The target is the RNA polymerase-associated protein CTR9-like, from Bilateria; the sequence shown may be a single domain of it.

Target sequence: MAAGSIEIPLRDTDEVIELDLDQLPEGDEVLSILRQEVAPLHIWVTLALEYYKSNYVEDFVKILDASRTDAGLDYPNFERDQMRALDTLAAFYVQKAHKEKNKDKKRELFTQATLLYTTADKIIMYDQLKLISFSIITVISAHKFGFSFLETL

Starting nanobody, numbered sequentially from its first residue, as is the target: QVQLVESGGGLVQAGGSLRLSCAASGRINSKYLMGWFRQAPGKEREFVAAIPMSSNIKYYADSVKGRFTISRDNAKNTVYLQMNSLKPEDTAVYYCAASEGNIRALLSGPYAYWGQGTQVTVSS

Predicted starting complex, target first:
């Protein structure tokens, strides 16, 4: 059997979509499905990370960025997945900024990361049950624009 | 314009396996999905599995996920349904279907092409 798969439930039916992790489809096709089915946010995050692991970096960014507005949030503790999505995307921009040689582009990347972490910090203020993202955000906020890459990526 | 021919049905004991094939002839292009429906006596036809011709996105009814695997060979314009861990309630006529568009177009049914069906019987 394949090494693994991710399932996306179809809205309003008993059917599921199965995506093979060793043969990921085009990111735009997956994004269209995620939007049409209003897939739960945790599925968006899991899929984006699989695209990143497979070196489809543009698809990773596209999926995570779209998840901020289009993902389904009708489940308990979705705020933790919101923080995970924002932290993951921000960490990616920090990593990219560290590799960027153009000073203007480097500053833009750090600014994008800061905005994402600021958004995640606001979510932590409303979620008092778990603080994993809180500890990561606190360390990064203390370092201002000198972000380090999150080890979970 | 599109013709579908199923094969591979038969009689098998519960817990056994069968592999269905559906060969398409005519003008199948990248905008089509191909898949399988089944109909047991006295019941409505129900969706089983589908795969687009252009991607490896696989669709399954919840009742068969983990037991059935759909696959495709684009060189032969053929889809396969590997049925494992068969149960008596899987007994049905299995129909191959093809439709342009997305999975919801296939599920709604009015413009799908259909094969003749192949009987699958699972004995206890």
């Amino acid at each position: 059997m394949a090494a693994g798969s991710i399932e996306i439930p179809l809205r309003d039916t008993d059917e599921v979509i199965e995506l093979d992790l060793d043969q990921l489809p085009e990111g735009d096709e997956v994004l269209s499905i995620l939007r049409q089915e209003v897939a739960p946010l945790h599925i968006w995050v899991t899929l984006a990370l699989e695209y990143y692991k497979s070196n489809y970096v543009e698809d990773f960014v596209k999926i995570l960025d779209a998840s901020r507005t289009d993902a389904g949030l009708d489940y308990p503790n979705f705020e933790r997945d919101q923080m995970r999505a924002l932290d993951t995307l921000a960490a990616f921009y920090v990593q990219k900024a560290h590799k960027e040689k153009n000073k203007d582009k480097k500053r833009e990347l750090f600014t994008q990361a800061t905005l994402l972490y600021t958004t995640a910090d606001k979510i932590i203020m409303y979620d008092q049950l778990k603080l994993i993202s809180f500890s990561i955000i606190t360390v990064i906020s203390a370092h201002k624009f000198g972000f380090s890459f999150l080890e979970t990526l | 314009q599109v013709q579908l021919v199923e094969s591979g049905g038969g009689l098998v004991q519960a817990g056994g396996s069968l592999r269905l094939s559906c060969a398409a002839s005519g003008r199948i292009n990248s905008k089509y999905l191909m898949g399988w429906f089944r109909q047991a006596p006295g019941k409505e036809r129900e969706f089983v599995a589908a795969i687009p011709m252009s991607s490896n996105i696989k669709y399954y009814a919840d009742s068969v996920k983990g037991r059935f695997t759909i696959s495709r060979d684009n060189a032969k314009n053929t889809v396969y349904l590997q049925m494992n861990s068969l149960k008596p309630e899987d007994t049905a006529v299995y129909y191959c279907a093809a439709s342009e568009g997305n999975i919801r177009a296939l599920l709604s049914g009015p413009y799908a092409y259909w094969g003749q069906g192949t009987q699958v019987t699972v004995s206890s």

Every structure and every binding effect described here is computed, not measured in an experiment.

## Trial 1: I57V

If I57V is made in the starting design, the first template, binding to the target is predicted to go up. Position 57 lies in CDR2. The original Ile57 rests against the target's Leu19, Pro25, Glu29 and Ile33, a largely greasy patch formed by a strand, a loop and a helix. Val57 keeps Leu19, Pro25 and Ile33 but gives up the contact with Glu29. The likely reason is size: valine is smaller than isoleucine yet still hydrophobic, and may fit this patch with less strain. The substitution is carried forward, and the template now has Val57.

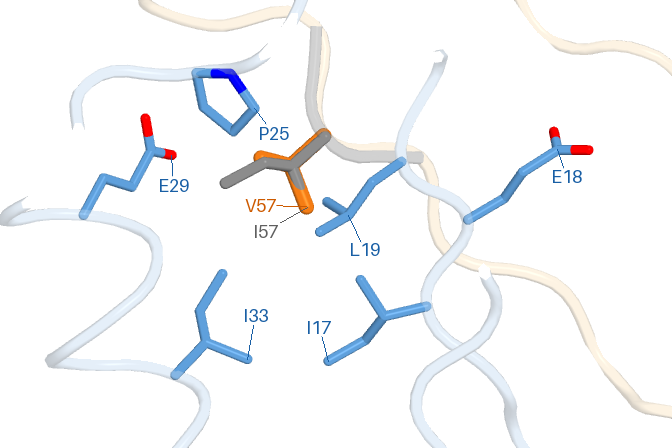
I57V beside target residues Leu19, Pro25, Glu29 and Ile33, with the old side chain in gray, the new one in orange and the target in blue. Dashes in these pictures mark polar contacts in a single prediction; some don't hold up in repeat predictions, and the text doesn't count them.

## Trial 2: N56D

Under N56D, the affinity of this binder is predicted to move downward. Asn56, also in CDR2, forms a hydrogen bond with the target's Gln23, which sits in a loop. Asp56 is not placed reliably by the model, so no contact can be credited to it. The two side chains are nearly the same size, but aspartate is negatively charged, and this face of the target is rich in acidic residues; that charge is a plausible cause of the loss. The template keeps Asn56.

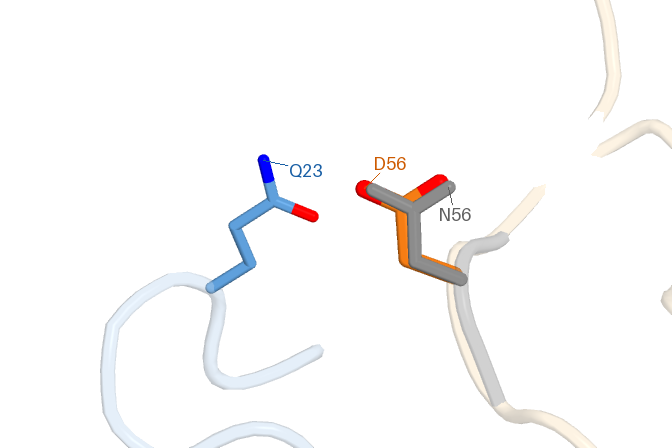
N56D in close-up, with the target's Gln23.

## Trial 3: I103F and L107F

Compared with the template, the double substitution I103F and L107F is predicted to be equivalent. Both positions belong to CDR3. Ile103 packs against the target's Leu10, and Phe103 does the same. Leu107 makes only light contact with Glu15, and so does Phe107. Nearby, the binder's Arg104 gains a salt bridge with the target's Asp12, without any predicted benefit overall. One hydrophobic side chain replaces another at each position, which probably explains why so little changes. As the two are tested together, small opposing effects could be hidden. Neither is adopted.

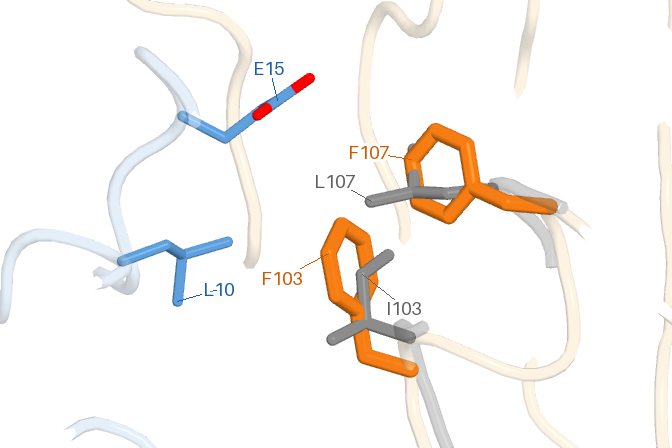
I103F and L107F in close-up, with target residues Leu10 and Glu15.

## Trial 4: R104Q

If R104Q is made in this binder, binding to the target is predicted to go down. Arg104, in CDR3, forms a salt bridge with Glu37 on a target helix, and its side chain also hydrogen-bonds to the backbone of the target's Arg11. It pays a price for this position, since the like charge of Arg11 is close by. Gln104 has no dependable placement in the model. Glutamine is polar but uncharged, so it cannot replace the salt bridge, and this probably outweighs any relief from the repulsion. Arg104 stays in the template.

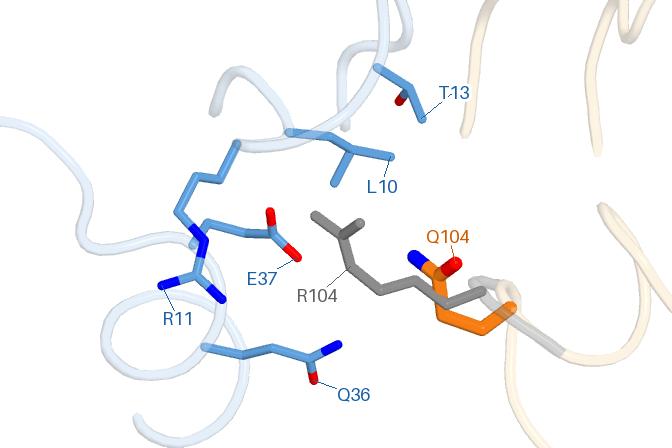
R104Q in close-up, with target residues Leu10, Arg11, Thr13, Gln36 and Glu37.

## Trial 5: S55R and Y59F

Under S55R combined with Y59F, the affinity of this binder is predicted to move sharply downward. Both residues are in CDR2. Ser55 hydrogen-bonds to Glu29 on a target helix, while Tyr59 packs against the target's Leu10 and Ile17. Neither Arg55 nor Phe59 is modelled with confidence, so both sets of contacts drop out of view. Arginine is far larger than serine and may not fit where the small residue does, even with an acidic partner nearby. The pair is tested only as a pair, however, and the loss cannot be divided between them. The template is unchanged.

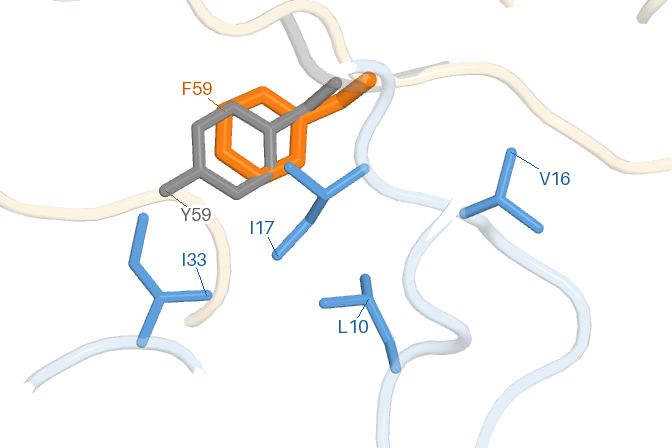
Y59F in close-up, with target residues Leu10, Val16, Ile17 and Ile33.

## Trial 6: K58N and R104Y

Set against the template, K58N together with R104Y is predicted to be far worse. Lys58, in CDR2, bonds to Glu18 from backbone to backbone and forms a salt bridge with Asp20; both partners lie on a target strand. Arg104 contributes its salt bridge with Glu37 and its bond to the backbone of Arg11. The model gives no trustworthy position for either Asn58 or Tyr104. Two positive charges are removed from a surface with acidic partners for both, which is the probable source of the damage, though the share of each is unknown. Neither substitution is kept.

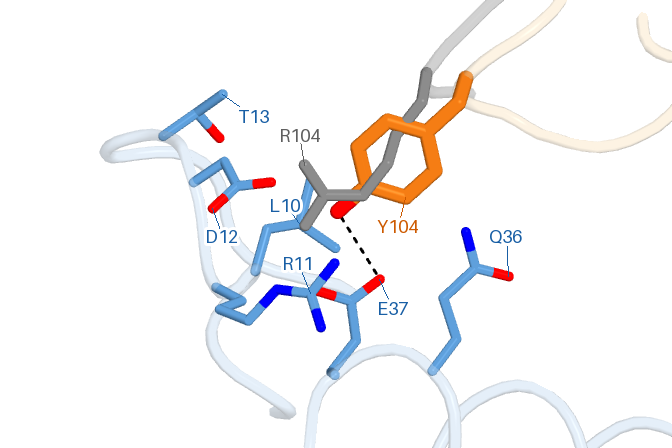
R104Y in close-up, with target residues Leu10, Arg11, Asp12, Thr13, Gln36 and Glu37.

## Trial 7: S55F

If S55F is made in this binder, binding to the target is predicted to go down. Here position 55 is changed alone. Ser55 again supplies the hydrogen bond to the target's Glu29, and Phe55 is left without a clear placement. The side chain of phenylalanine is bulky and cannot form a conventional hydrogen bond, so it offers a charged glutamate little in return. The template retains Ser55.

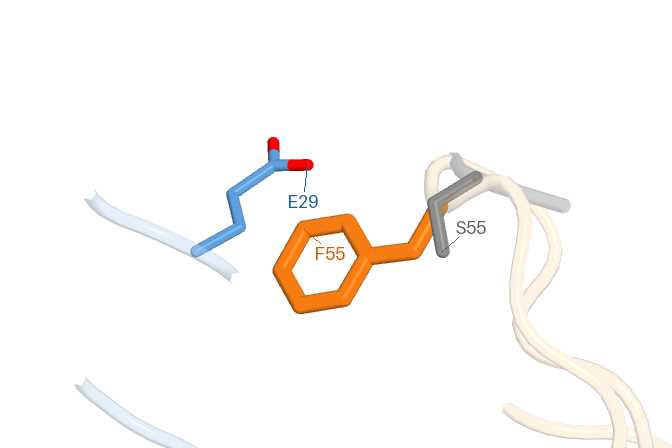
S55F in close-up, with the target's Glu29.

## Trial 8: Y59L and N102D

Under Y59L combined with N102D, the affinity of this binder is predicted to move upward. In CDR2, Tyr59 packs against Leu10 and Ile17; Leu59 keeps both and adds Glu15. In CDR3, Asn102 only grazes the target's Gln36, and Asp102 has no lasting contact. Val57 also regains Glu29. Other contacts disappear: the backbone bond between the binder's Asp62 and the target's Asp14, the packing of Ile103 on Leu10, and the bond from Arg104 to the backbone of Arg11. Leucine's hydrophobic side chain suits Leu10 and Ile17, which may help, but the contacts do not settle why the balance is favorable, nor which substitution is responsible. Both enter the template, which now carries Val57, Leu59 and Asp102.

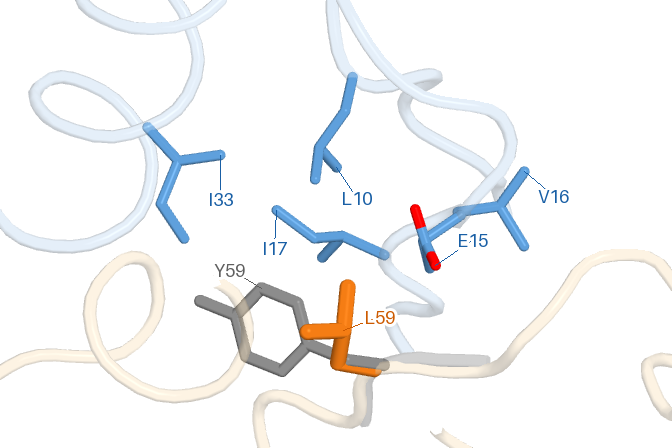
Y59L in close-up, with target residues Leu10, Glu15, Val16, Ile17 and Ile33.

## Trial 9: K58Y

Against the updated template, K58Y is predicted to be worse. Tyr58 preserves the backbone bond to the target's Glu18 and also packs against that residue, but the salt bridge between Lys58 and Asp20 is gone. The neighboring Leu59 loses its contact with Glu15 as well. Tyrosine is neutral, so the added packing probably does not make up for the missing positive charge. Lys58 remains in the template.

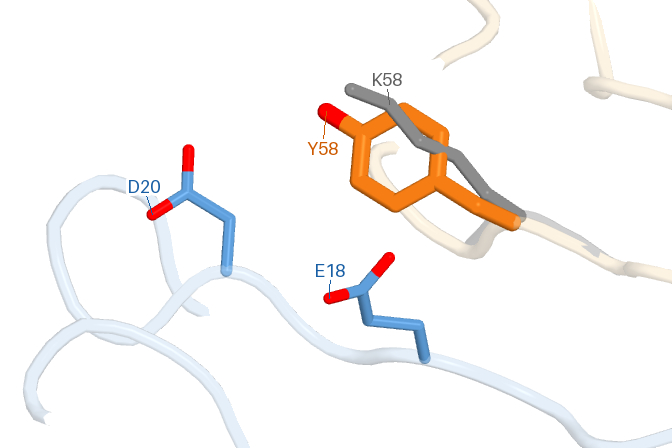
K58Y in close-up, with target residues Glu18 and Asp20.

## Trial 10: L59E and L107I

If L59E and L107I are made together in this binder, binding to the target is predicted to go down by a large margin. Leu59 packs against Leu10, Glu15 and Ile17, and Leu107 packs against Glu15 from CDR3. Neither Glu59 nor Ile107 has a settled position in the model. A negative charge at position 59 would face two hydrophobic residues and an acidic one, a poor match on both counts. That makes L59E the natural suspect, but the trial does not separate it from L107I. The template stands.

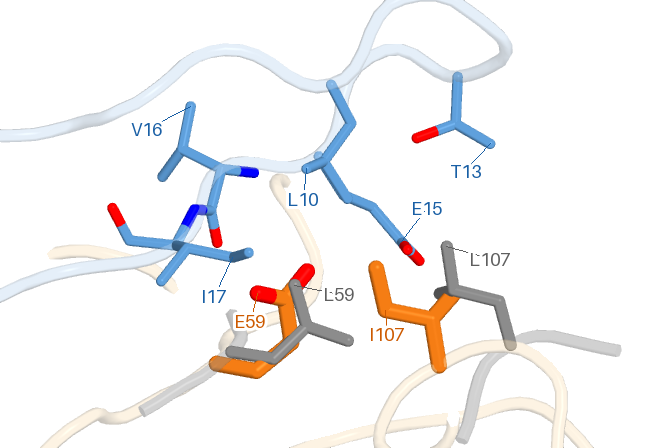
L59E and L107I in close-up, with target residues Leu10, Thr13, Glu15, Val16 and Ile17.

## Trial 11: M34V

Under M34V, the affinity of this binder is not predicted to move. Met34 is in CDR1 and has no steady contact with the target, and Val34 has none either. The substitution exchanges one hydrophobic residue for a smaller one away from the interface, which is consistent with the absence of an effect. It is not taken up.

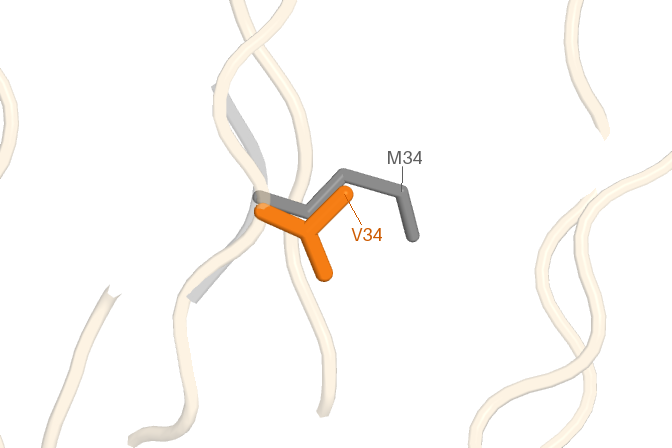
M34V in close-up, with no target residue near enough to be drawn.

## Trial 12: V57L

Relative to the template, V57L is predicted to be worse. Leu57 holds every contact of Val57, with Leu19, Pro25, Glu29 and Ile33, and adds Ile17. The losses fall on its neighbors: Asn56 no longer bonds to Gln23, and Leu59 no longer reaches Glu15. Leucine is larger than valine, and the extra bulk may disturb the rest of CDR2. More contact at one position is thus no guarantee of a better design. Val57 is retained.

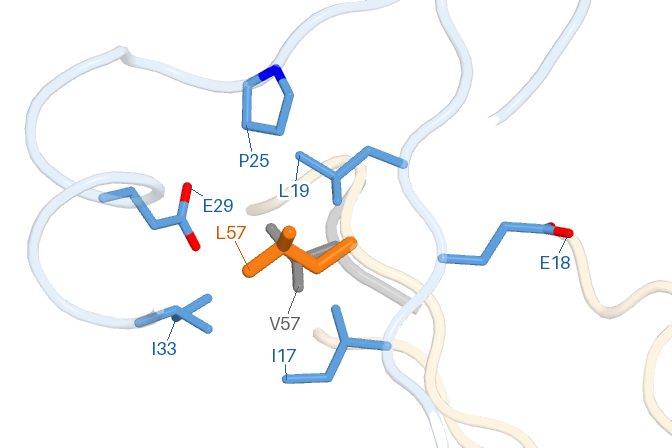
V57L in close-up, with target residues Ile17, Glu18, Leu19, Pro25, Glu29 and Ile33.

## Trial 13: S55G and N56L

If S55G and N56L are made together in this binder, binding to the target is predicted to go down severely. Gly55 has no side chain with which to replace the hydrogen bond from Ser55 to Glu29. Leu56 still packs against Gln23, but the hydrogen bond of Asn56 is lost. Leu59 gains a contact with Val16, which does not rescue the design. The loss of two polar interactions is the likely cause, with the two contributions left unresolved. The template keeps Ser55 and Asn56.

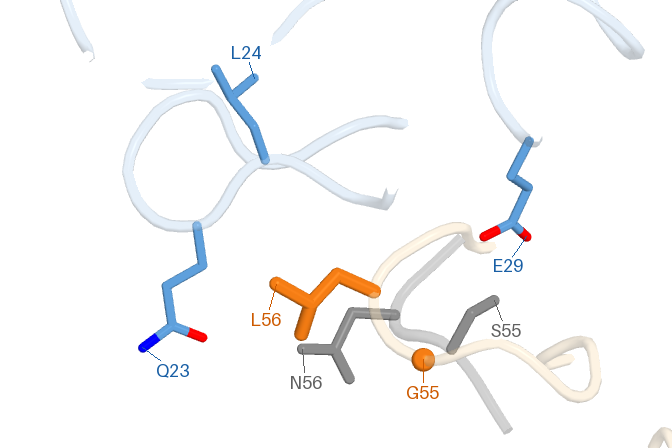
S55G and N56L in close-up, with target residues Gln23, Leu24 and Glu29.

## Trial 14: V57R

Under V57R, the affinity of this binder is predicted to move far downward. Val57 sits against Leu19, Pro25, Glu29 and Ile33, whereas the model cannot fix a position for Arg57. Arginine is long and charged, and most of this patch is hydrophobic; the single acidic residue, Glu29, is evidently not enough to compensate in the prediction. The substitution is rejected.

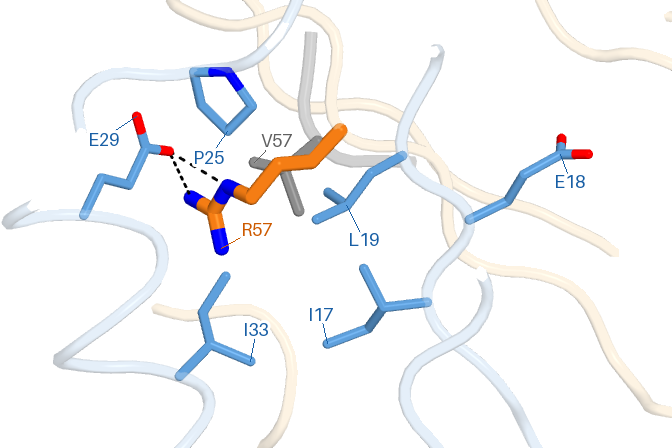
V57R in close-up, with target residues Ile17, Glu18, Leu19, Pro25, Glu29 and Ile33.

## Trial 15: K58F and L59H

Compared with the template, K58F with L59H is predicted to be far worse. Lys58 provides the salt bridge with Asp20 and the backbone bond to Glu18; Leu59 packs against Leu10, Glu15 and Ile17. Phe58 and His59 both lack a convincing placement. Phenylalanine cannot supply the positive charge, and histidine is more polar than leucine, so each is a plausible contributor, but the trial cannot rank them. Both original residues stay.

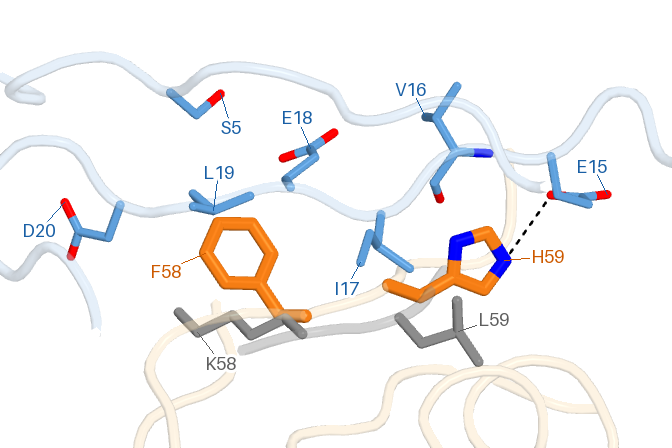
K58F and L59H in close-up, with target residues Ser5, Glu15, Val16, Ile17, Glu18, Leu19 and Asp20.

## Trial 16: L59P

If L59P is made in this binder, binding to the target is predicted to go down steeply. This time position 59 changes alone. Pro59 merely brushes Val16 and Ile17, and the packing of Leu59 on Leu10 and Glu15 is lost. Val57 picks up Ile17, a small gain beside that loss. Proline is hydrophobic but rigid and shorter in reach than leucine, which probably explains the poor contact. The template keeps Leu59.

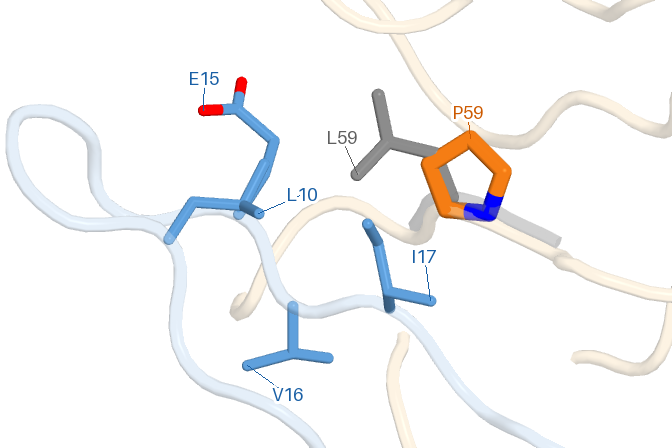
L59P in close-up, with target residues Leu10, Glu15, Val16 and Ile17.

## Trial 17: Y111G

Under Y111G, the affinity of this binder is predicted to move upward. Tyr111 lies toward the end of CDR3 and has no steady contact with the target; Gly111 has none either. The changes appear elsewhere, as Leu59 gains Val16 and Ile103 gains Ile17. Glycine is small and flexible, so the loop may settle differently, but this indirect route is only an inference. The substitution is carried forward, and the template now holds Val57, Leu59, Asp102 and Gly111.

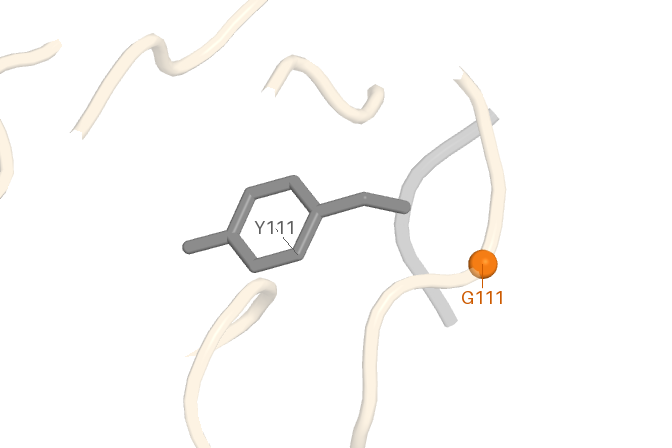
Y111G in close-up, with no target residue near enough to be drawn.

## Trial 18: L107Y

Set against the template, L107Y is predicted to be far worse. Leu107 packs against the target's Glu15. Tyr107 keeps that contact, adds a hydrogen bond to the same residue and also packs against Thr13. On contacts alone it looks richer, so they do not explain the result. Leu107 stays.

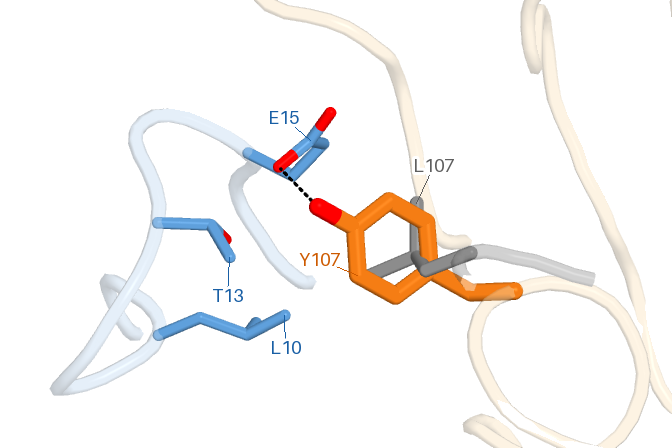
L107Y in close-up, with target residues Leu10, Thr13 and Glu15.

## The final design

The best design overall carries I57V, Y59L, N102D and Y111G, and is predicted to bind far better than the starting nanobody.

Final sequence: QVQLVESGGGLVQAGGSLRLSCAASGRINSKYLMGWFRQAPGKEREFVAAIPMSSNVKLYADSVKGRFTISRDNAKNTVYLQMNSLKPEDTAVYYCAASEGDIRALLSGPGAYWGQGTQVTVSS

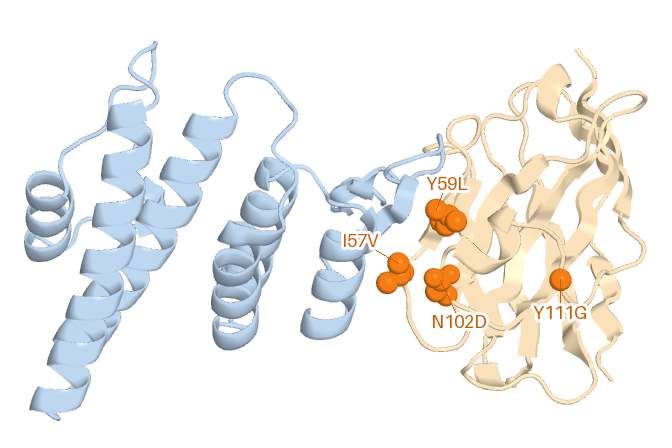
The whole final complex, with the target in pale blue, the binder in pale orange and the side chains that differ from the start as orange spheres.

## What this target wants from a binder

The predictions favor a CDR2 that alternates between polar and hydrophobic roles. Position 57 wants a compact hydrophobic side chain against Leu19, Pro25 and Ile33: valine is preferred to isoleucine and leucine, and arginine is strongly disfavored. Position 59 favors leucine against Leu10, Val16 and Ile17. Proline fails there on its own, while glutamate, histidine and phenylalanine appear only in poor pairs, and leucine itself arrives alongside N102D.

Between and beside these, small polar or charged residues do the work. Ser55 and Asn56 are best kept for Glu29 and Gln23, and Lys58 for its salt bridge with Asp20. In CDR3, Arg104 is worth keeping for its acidic partners, Glu37 and, in the final model, Asp12.

The remaining CDR3 positions call for more caution. Phenylalanine at 103 and 107 together is tolerated, yet tyrosine at 107 is strongly disfavored for no visible reason. Glycine at 111 helps without touching the target. What to avoid is clearer: losing positive charge at 58 or 104, adding negative charge at 56, placing bulk at 55, and judging a substitution only by the contacts it adds.